# Redesigning a minibinder against a DsrE family protein

A phenylalanine ends the chain of the target, a DsrE family protein, and the starting 82-residue minibinder gathered side chains from its strands and second helix around it. The binder's first strand paired with the target strand leading up to that residue.

Target sequence: MAHTAHGTPRTAVLFALFGAPHQNDMLLSALRLAQAVLDRGARVAFWTCGDSTHLTRTGVGGELPRNYADWDRAYPSTARVIGDLMADHPGLIDWYVCHFCAEARGAADQIPEVRTRQPFLFMNHVRAADQALVMGRF

Starting binder: GKWYILVIKNTEGKISFDLYIGDKRVFSSEDYNFSISPLEFTAKDFSAEIIKRLIELVENDENVSDILKERLKELYEELKAS

Co-folded model of the target and the binder:
């Protein structure tokens, strides 16, 4: 597996997911694009910052009915989807969570498949990617 | 809200980018002779700094609509808050 001089694994695409995902549309779009890259045998990375750090919390167990304002309902479901995707593509997906953002938002409880990183490391991942996609709604 | 995608390409250490709002590419680094050195950015919010420099680049450009200038400011505030 190729790395930069600073030991960051190289990827074809880095998905930087910022801010709150509305109705999971941002996440689903990113995951569909990631699937296409993974199907070609290329590696991807994700970096979540802001409210997107909730996507991979351990959260409340089980599936809950959909709720427009219920982060707990949305995020336990998203963590399962993300964990399953990573398990289906061993060694091809690195998922990073901004440590500062996660702590500030009470999202320190992350699934074991992801890695928490200090924010200053973000640029290393940008440099390690052929392309970085910063995605969100505003 | 509006969708955005900032596509950052790293070719042999040179950074270039395209910005999409909705389904439309609203900026390309090729169109503005825009240059950023990744080694000078240790900021937590790299993407916000790109948009901030775009705002500064286009603030006096009469060919850029006031609507687009306002959208860039909105995007900057969203990225900064992340």
């Amino acid at each position: 597996m190729a790395h930069t001089a600073h030991g960051t694994p190289r990827t074809a695409v880095l998905f930087a997911l910022f801010g709150a995902p509305h109705q999971n549309d941002m996440l689903l779009s990113a995951l569909r694009l990631a699937q296409a890259v993974l199907d070609r045998g290329a590696r991807v990375a994700f970096w979540t910052c802001g409210d997107s750090t909730h996507l991979t919390r351990t959260g409340v167990g089980g599936e809950l009915p959909r709720n427009y304002a219920d982060w707990d309902r949305a995020y336990p479901s998203t963590a399962r989807v993300i964990g399953d995707l990573m398990a289906d593509h061993p060694g091809l997906i690195d998922w990073y969570v901004c440590h500062f953002c996660a702590e500030a938002r009470g999202a320190a409880d992350q699934i074991p498949e992801v890695r928490t990183r200090q924010p200053f490391l973000f640029m290393n991942h940008v440099r390690a990617a052929d392309q970085a996609l910063v995605m969100g709604r505003f | 809200g509006k969708w955005y995608i900032l596509v950052i390409k790293n070719t042999e250490g040179k950074i270039s980018f395209d910005l999409y709002i909705g389904d439309k590419r609203v900026f390309s680094s090729e169109d503005y002779n825009f240059s950023i050195s990744p080694l000078e950015f240790t900021a937590k919010d790299f993407s916000a700094e790109i948009i901030k420099r775009l705002i500064e680049l286009v603030e006096n450009d009469e060919n850029v609509s006031d609507i687009l200038k306002e959208r860039l400011k909105e995007l900057y505030e969203e990225l900064k808050a992340s």

All structures and binding changes described here were predicted by computer, not observed. In each round, a script changed the baseline, meaning the best design so far.

Round 1. The changes p.Trp3Arg + p.Tyr4Met altered the binder's first strand, where Trp3 lay against target Met26 and Arg137, and Tyr4 ran along target Val134 to Phe138. Adding them was predicted to make binding far weaker. No reliable complex emerged, though losing both aromatic rings plausibly cost buried surface.

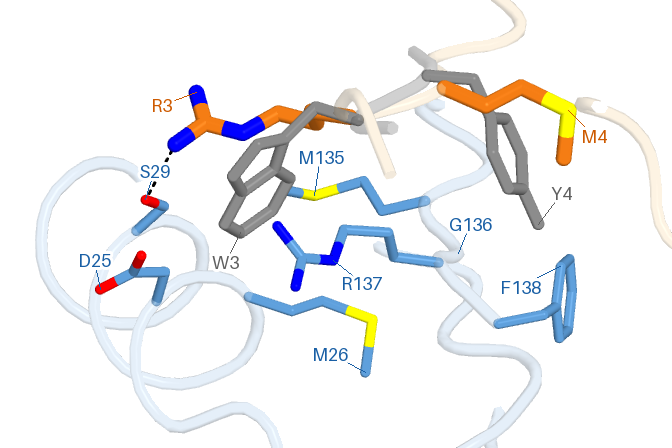
Binder p.Trp3Arg + p.Tyr4Met, with old side chains in gray, new ones in orange, and target residues including Met26, Arg137 and Phe138 in blue. These views use one predicted model apiece and draw its polar contacts as dashes; the discussion ignores those that don't recur across predictions.

Round 2. Next, p.Tyr4Glu + p.Leu79Met replaced the same tyrosine and a second-helix leucine that grazed target Phe18. Checked in silico, the pair looked like a large downgrade. Its placement was uncertain, but a charged glutamate probably suited the tyrosine's largely nonpolar surroundings poorly.

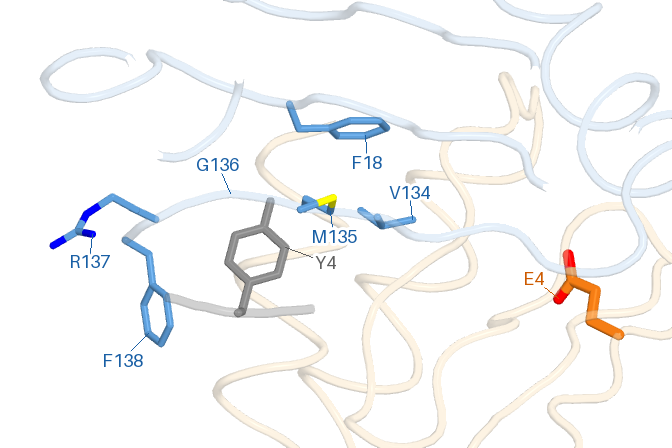
Binder p.Tyr4Glu, laid onto the earlier design's pose, beside target Phe18 and Val134 to Phe138.

Round 3. In p.Tyr4Ile + p.Pro38Thr + p.Leu75Phe, the tyrosine changed alongside a loop proline that brushed target Arg127 and a helix leucine resting on target Phe138. This variant was expected to bind far less tightly than the baseline. It found no convincing position, hinting that hydrophobicity alone might not replace the tyrosine's broad ring.

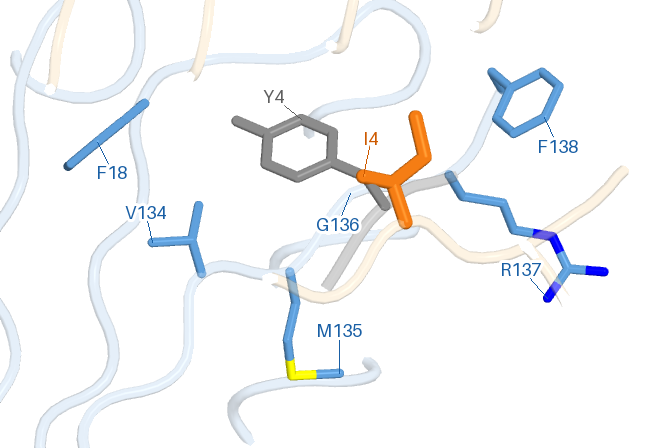
Binder p.Tyr4Ile with target Phe18 and Val134 to Phe138.

Round 4. The set p.Lys2Asn + p.Val7Tyr + p.Phe46Val reached the first strand and first helix. Binder Lys2 shared a backbone hydrogen bond with target Phe138, Val7 skimmed target Gln131 and Ala132, and Phe46 met target Phe122 and Met123. The changes rendered the modelled binder much less potent at binding. With no dependable structure, the cause stayed unclear.

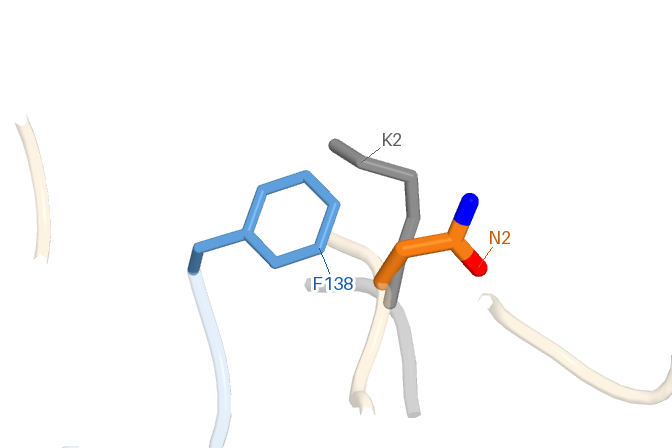
Binder p.Lys2Asn beside target Phe138.

Round 5. With p.Leu6Glu + p.Arg71Lys, the binder exchanged a strand leucine, backbone-bonded to target Val134, and a helix arginine just within reach of target Phe138. Predicted binding became far weaker. The geometry was unresolved, but glutamate may have put a charge where the paired strands exclude water.

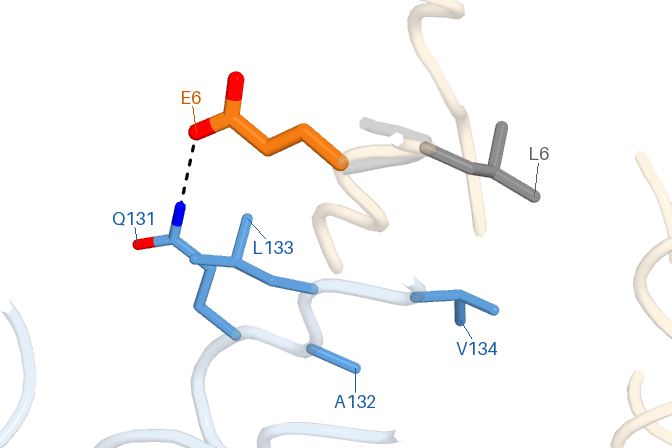
Binder p.Leu6Glu with target Gln131 to Val134.

Round 6. The combination p.Trp3Arg + p.Tyr4Ile + p.Lys44Ile revisited the aromatic pair beside target Arg137 and replaced a loop lysine that had no lasting target contact. In silico, it looked like a major downgrade. No trustworthy arrangement appeared; repulsion between the new arginine and target Arg137 was one possible contributor.

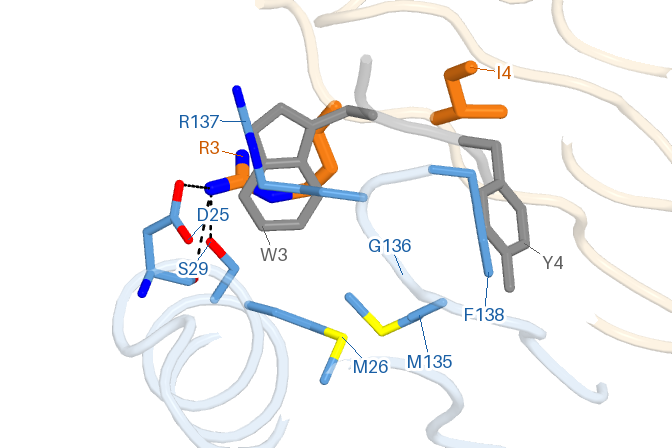
Binder p.Trp3Arg + p.Tyr4Ile near target Met26 and Met135 to Phe138.

Round 7. Then came p.Tyr32Arg + p.Phe41Tyr + p.Arg71Ala. In the binder's loops, Tyr32 made no consistent contact and Phe41 leaned on target Met123, while helix residue Arg71 grazed target Phe138. The variant was predicted to bind much less tightly than the baseline. It could not be placed with confidence, so contacts offered no explanation.

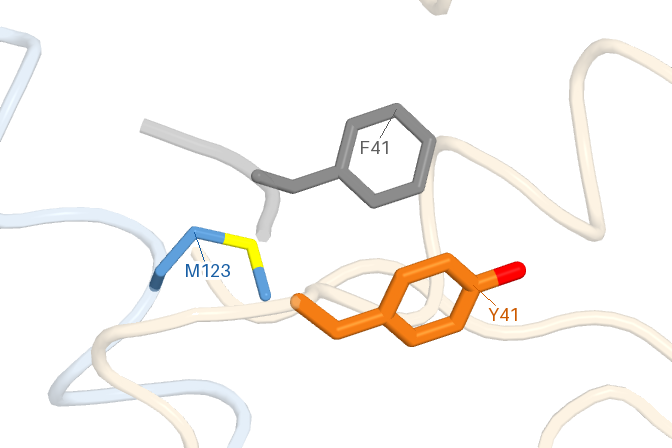
Binder p.Phe41Tyr, laid onto the earlier design's pose, beside target Met123.

Round 8. The pair p.Gly1Trp + p.Lys44Leu changed the binder's first residue, whose backbone hydrogen-bonded to target Arg137, and the unengaged loop lysine. It left the binder far less potent in computed binding. The docking was uncertain, although tryptophan may have crowded a spot where glycine fitted.

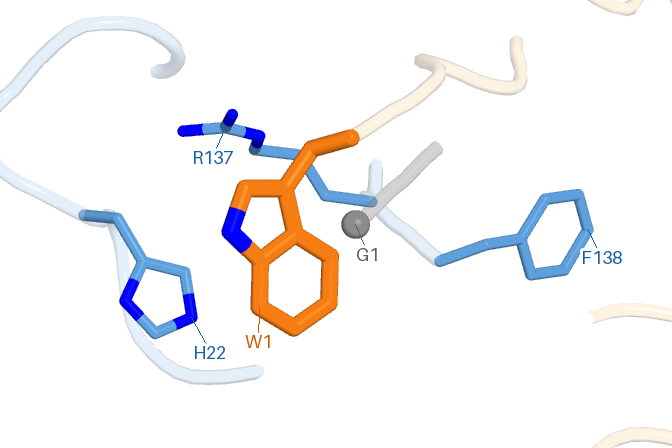
Binder p.Gly1Trp with target His22, Arg137 and Phe138.

Round 9. The changes p.Trp3Asp + p.Leu6Ile + p.Arg71Tyr replaced the tryptophan against target Met26 and Arg137, the leucine paired with target Val134, and the arginine near target Phe138. Adding them was predicted to make binding tighter, and this became the baseline. Binder Asp3 formed a salt bridge with target Arg137. Ile6, whose branched side chain suits strands, kept the backbone bond and added packing against target Val134. Tyr71 settled against target Phe138, and binder Ser47 gained contact with target Phe18. Charge pairing and closer packing probably helped, but no change was tested alone.

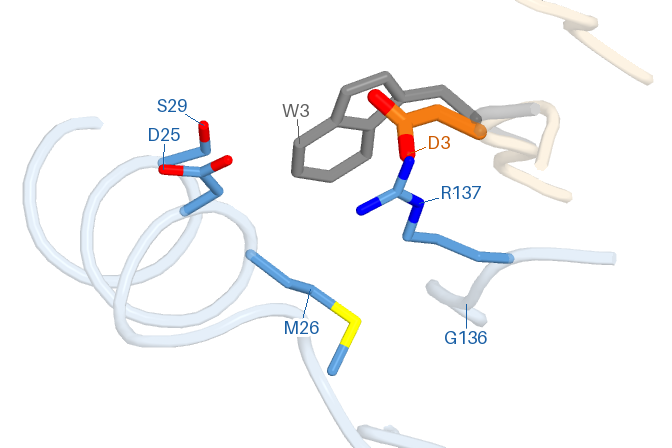
Binder p.Trp3Asp near target Asp25, Met26 and Arg137.

Round 10. On that baseline, p.Glu40Phe + p.Ser47Pro replaced a loop glutamate salt-bridged to target Arg127 and the first-helix serine touching target Phe18. Checked in silico, the pair looked like an upgrade and was carried forward. Binder Pro47 contacted both Phe18 and Val134 of the target, while Phe40 found no stable partner, and binder Ala43 and Leu79 lost touch with Phe18. Proline's nonpolar ring may have fitted this patch well enough to outweigh those losses and the missing salt bridge.

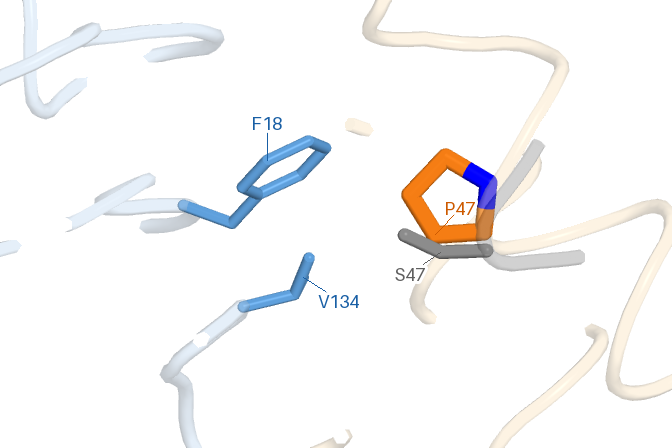
Binder p.Ser47Pro with target Phe18 and Val134.

Round 11. The pair p.Asp3Trp + p.Ile6Leu restored two starting residues, replacing the aspartate bridged to target Arg137 and the isoleucine paired with target Val134. This variant was expected to bind far less tightly than the baseline. It lacked a reliable fit despite retaining binder Tyr71, suggesting that Asp3, Ile6 or both mattered.

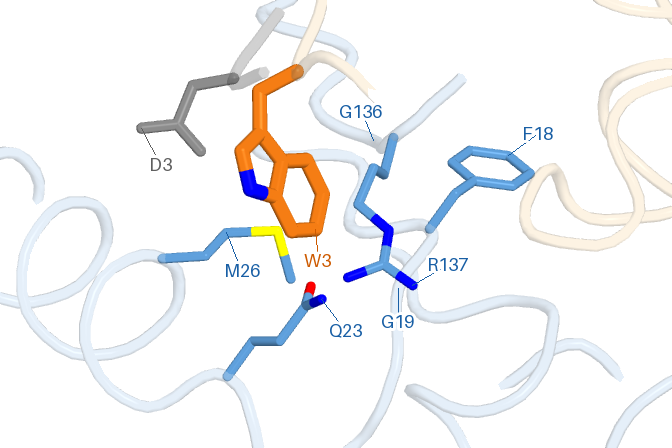
Binder p.Asp3Trp near target Gln23, Met26 and Arg137.

Round 12. In p.Asn10Pro + p.Ala43Ser, the outgoing strand asparagine hydrogen-bonded to the backbone of target Arg127, and the loop alanine sat against target Trp47 and Phe122. The changes rendered the binder more potent in predicted binding and joined the baseline. Binder Pro10 rested against Arg127, while Ser43 kept alanine's contacts and added a backbone-to-backbone hydrogen bond with target Pro119. Binder Ile6 also regained packing with target Val134. Because the new bond used main-chain atoms, a better-seated loop was a plausible explanation, though either change could have contributed.

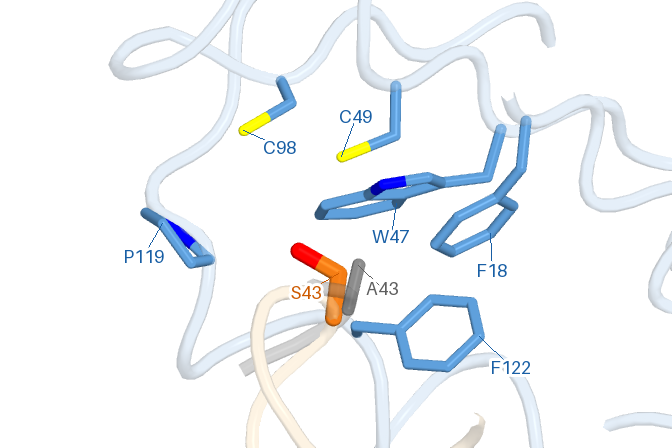
Binder p.Ala43Ser among target Trp47, Pro119 and Phe122.

Round 13. Next, p.Asp3His + p.Tyr4Lys changed the aspartate paired with target Arg137 and the tyrosine lying along the target's last strand. Adding them made computed binding far weaker. No clear binding mode emerged; losing the negative charge and the tyrosine ring together probably undermined this end of the interface.

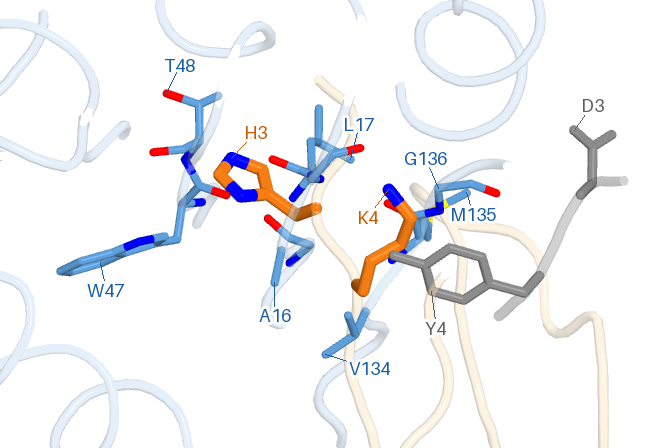
Binder p.Asp3His + p.Tyr4Lys, laid onto the earlier design's pose, with target Phe18, Trp47 and Val134 to Gly136.

Round 14. The pair p.Asp3Trp + p.Ile6Leu returned on the newer baseline, where the aspartate bridged to target Arg137 and the isoleucine pressed against target Val134. In silico, it looked like a large downgrade. Binder Leu6 preserved the Val134 contacts, while Trp3 spread over target Asp25, Met26, Gly136 and Arg137 without a salt bridge. Binder Phe46 gained target Phe122, but binder Lys44 lost target Cys101 and Pro119. Charge pairing seemed more valuable than bulk, although the two changes were never separated.

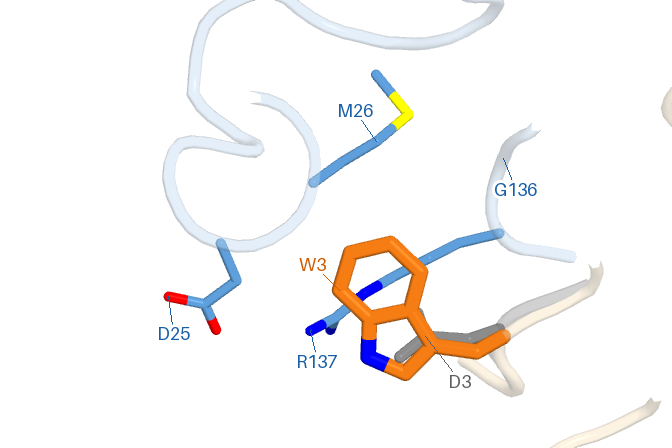
Binder p.Asp3Trp with target Asp25, Met26, Gly136 and Arg137.

Round 15. The set p.Lys2His + p.Lys9Arg + p.Phe41Tyr replaced binder residues touching target Phe138, Gln131 and Met123, respectively. The variant was predicted to bind much less tightly than the baseline. His2 and Arg9 kept their predecessors' contacts, but Tyr41 left Met123 and only brushed target Phe100. That pointed tentatively to the added hydroxyl disturbing a nonpolar contact.

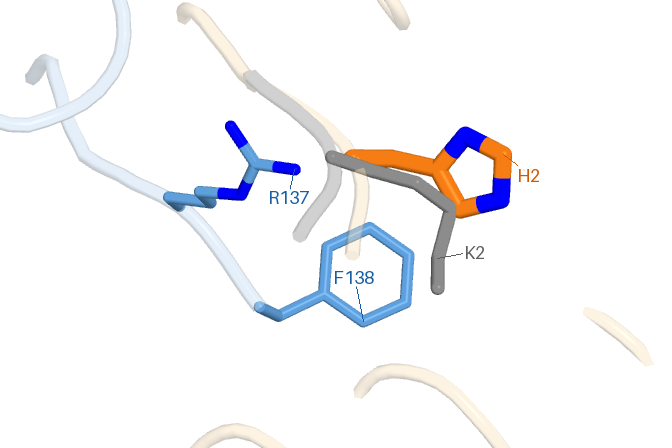
Binder p.Lys2His beside target Arg137 and Phe138.

Round 16. With p.Tyr4Gly + p.Pro10Lys, the binder exchanged the tyrosine backbone-bonded to target Gly136 and the proline against target Arg127. This rendered the modelled binder far less potent at binding. Its position was unresolved, but glycine likely removed packing and loosened the strand, while lysine may have repelled Arg127.

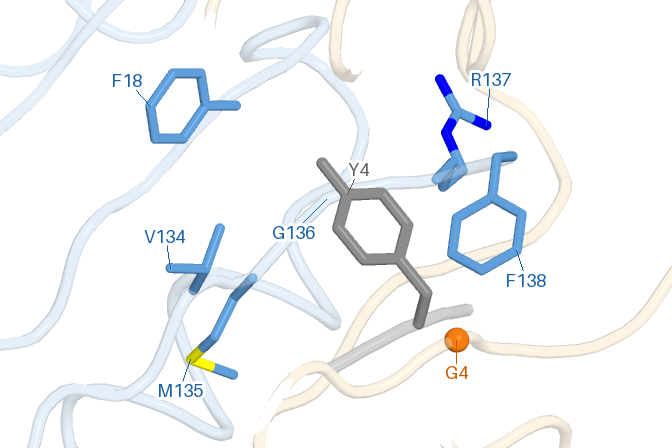
Binder p.Tyr4Gly with target Phe18 and Val134 to Phe138.

The best design came from round 12 and carried p.Trp3Asp + p.Leu6Ile + p.Asn10Pro + p.Glu40Phe + p.Ala43Ser + p.Ser47Pro + p.Arg71Tyr. It was predicted to bind far better than the start, with a confidently modelled interface.

Final binder: GKDYIIVIKPTEGKISFDLYIGDKRVFSSEDYNFSISPLFFTSKDFPAEIIKRLIELVENDENVSDILKEYLKELYEELKAS

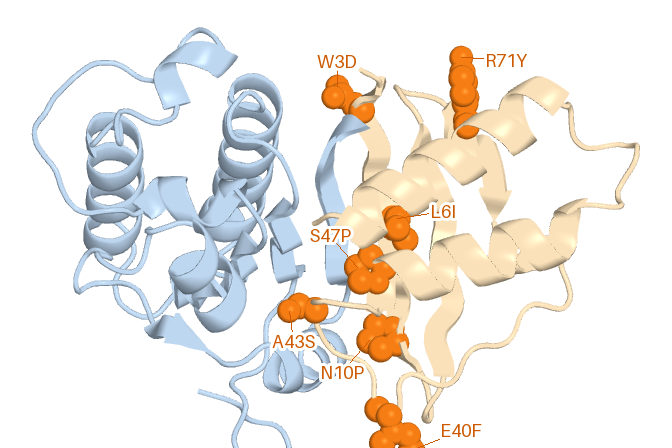
The whole final complex, with the target in pale blue, the binder in pale orange, and side chains that differ from the start as orange spheres.

Against this target, the predictions favored a binder strand whose positions 2, 4, 6 and 8 paired through the backbone with target Phe138, Gly136, Val134 and Ala132. Along it, they preferred an acidic residue at 3 facing target Arg137, tyrosine at 4, and a branched nonpolar side chain at 6. Binder Ile21, Tyr71, Glu74, Leu75 and Glu78 surrounded the target's terminal phenylalanine.

Beyond the strand pairing, the favored design placed phenylalanines at 41 and 46 against target Met123, a small residue at 43 near target Trp47 and Pro119, and prolines at 10 and 47 against target Arg127 and Phe18, respectively. The predictions argued against replacing binder Tyr4, giving up the Asp3 salt bridge, putting glutamate at 6, or adding a hydroxyl at 41. Every round combined changes, so each of these preferences remains an inference.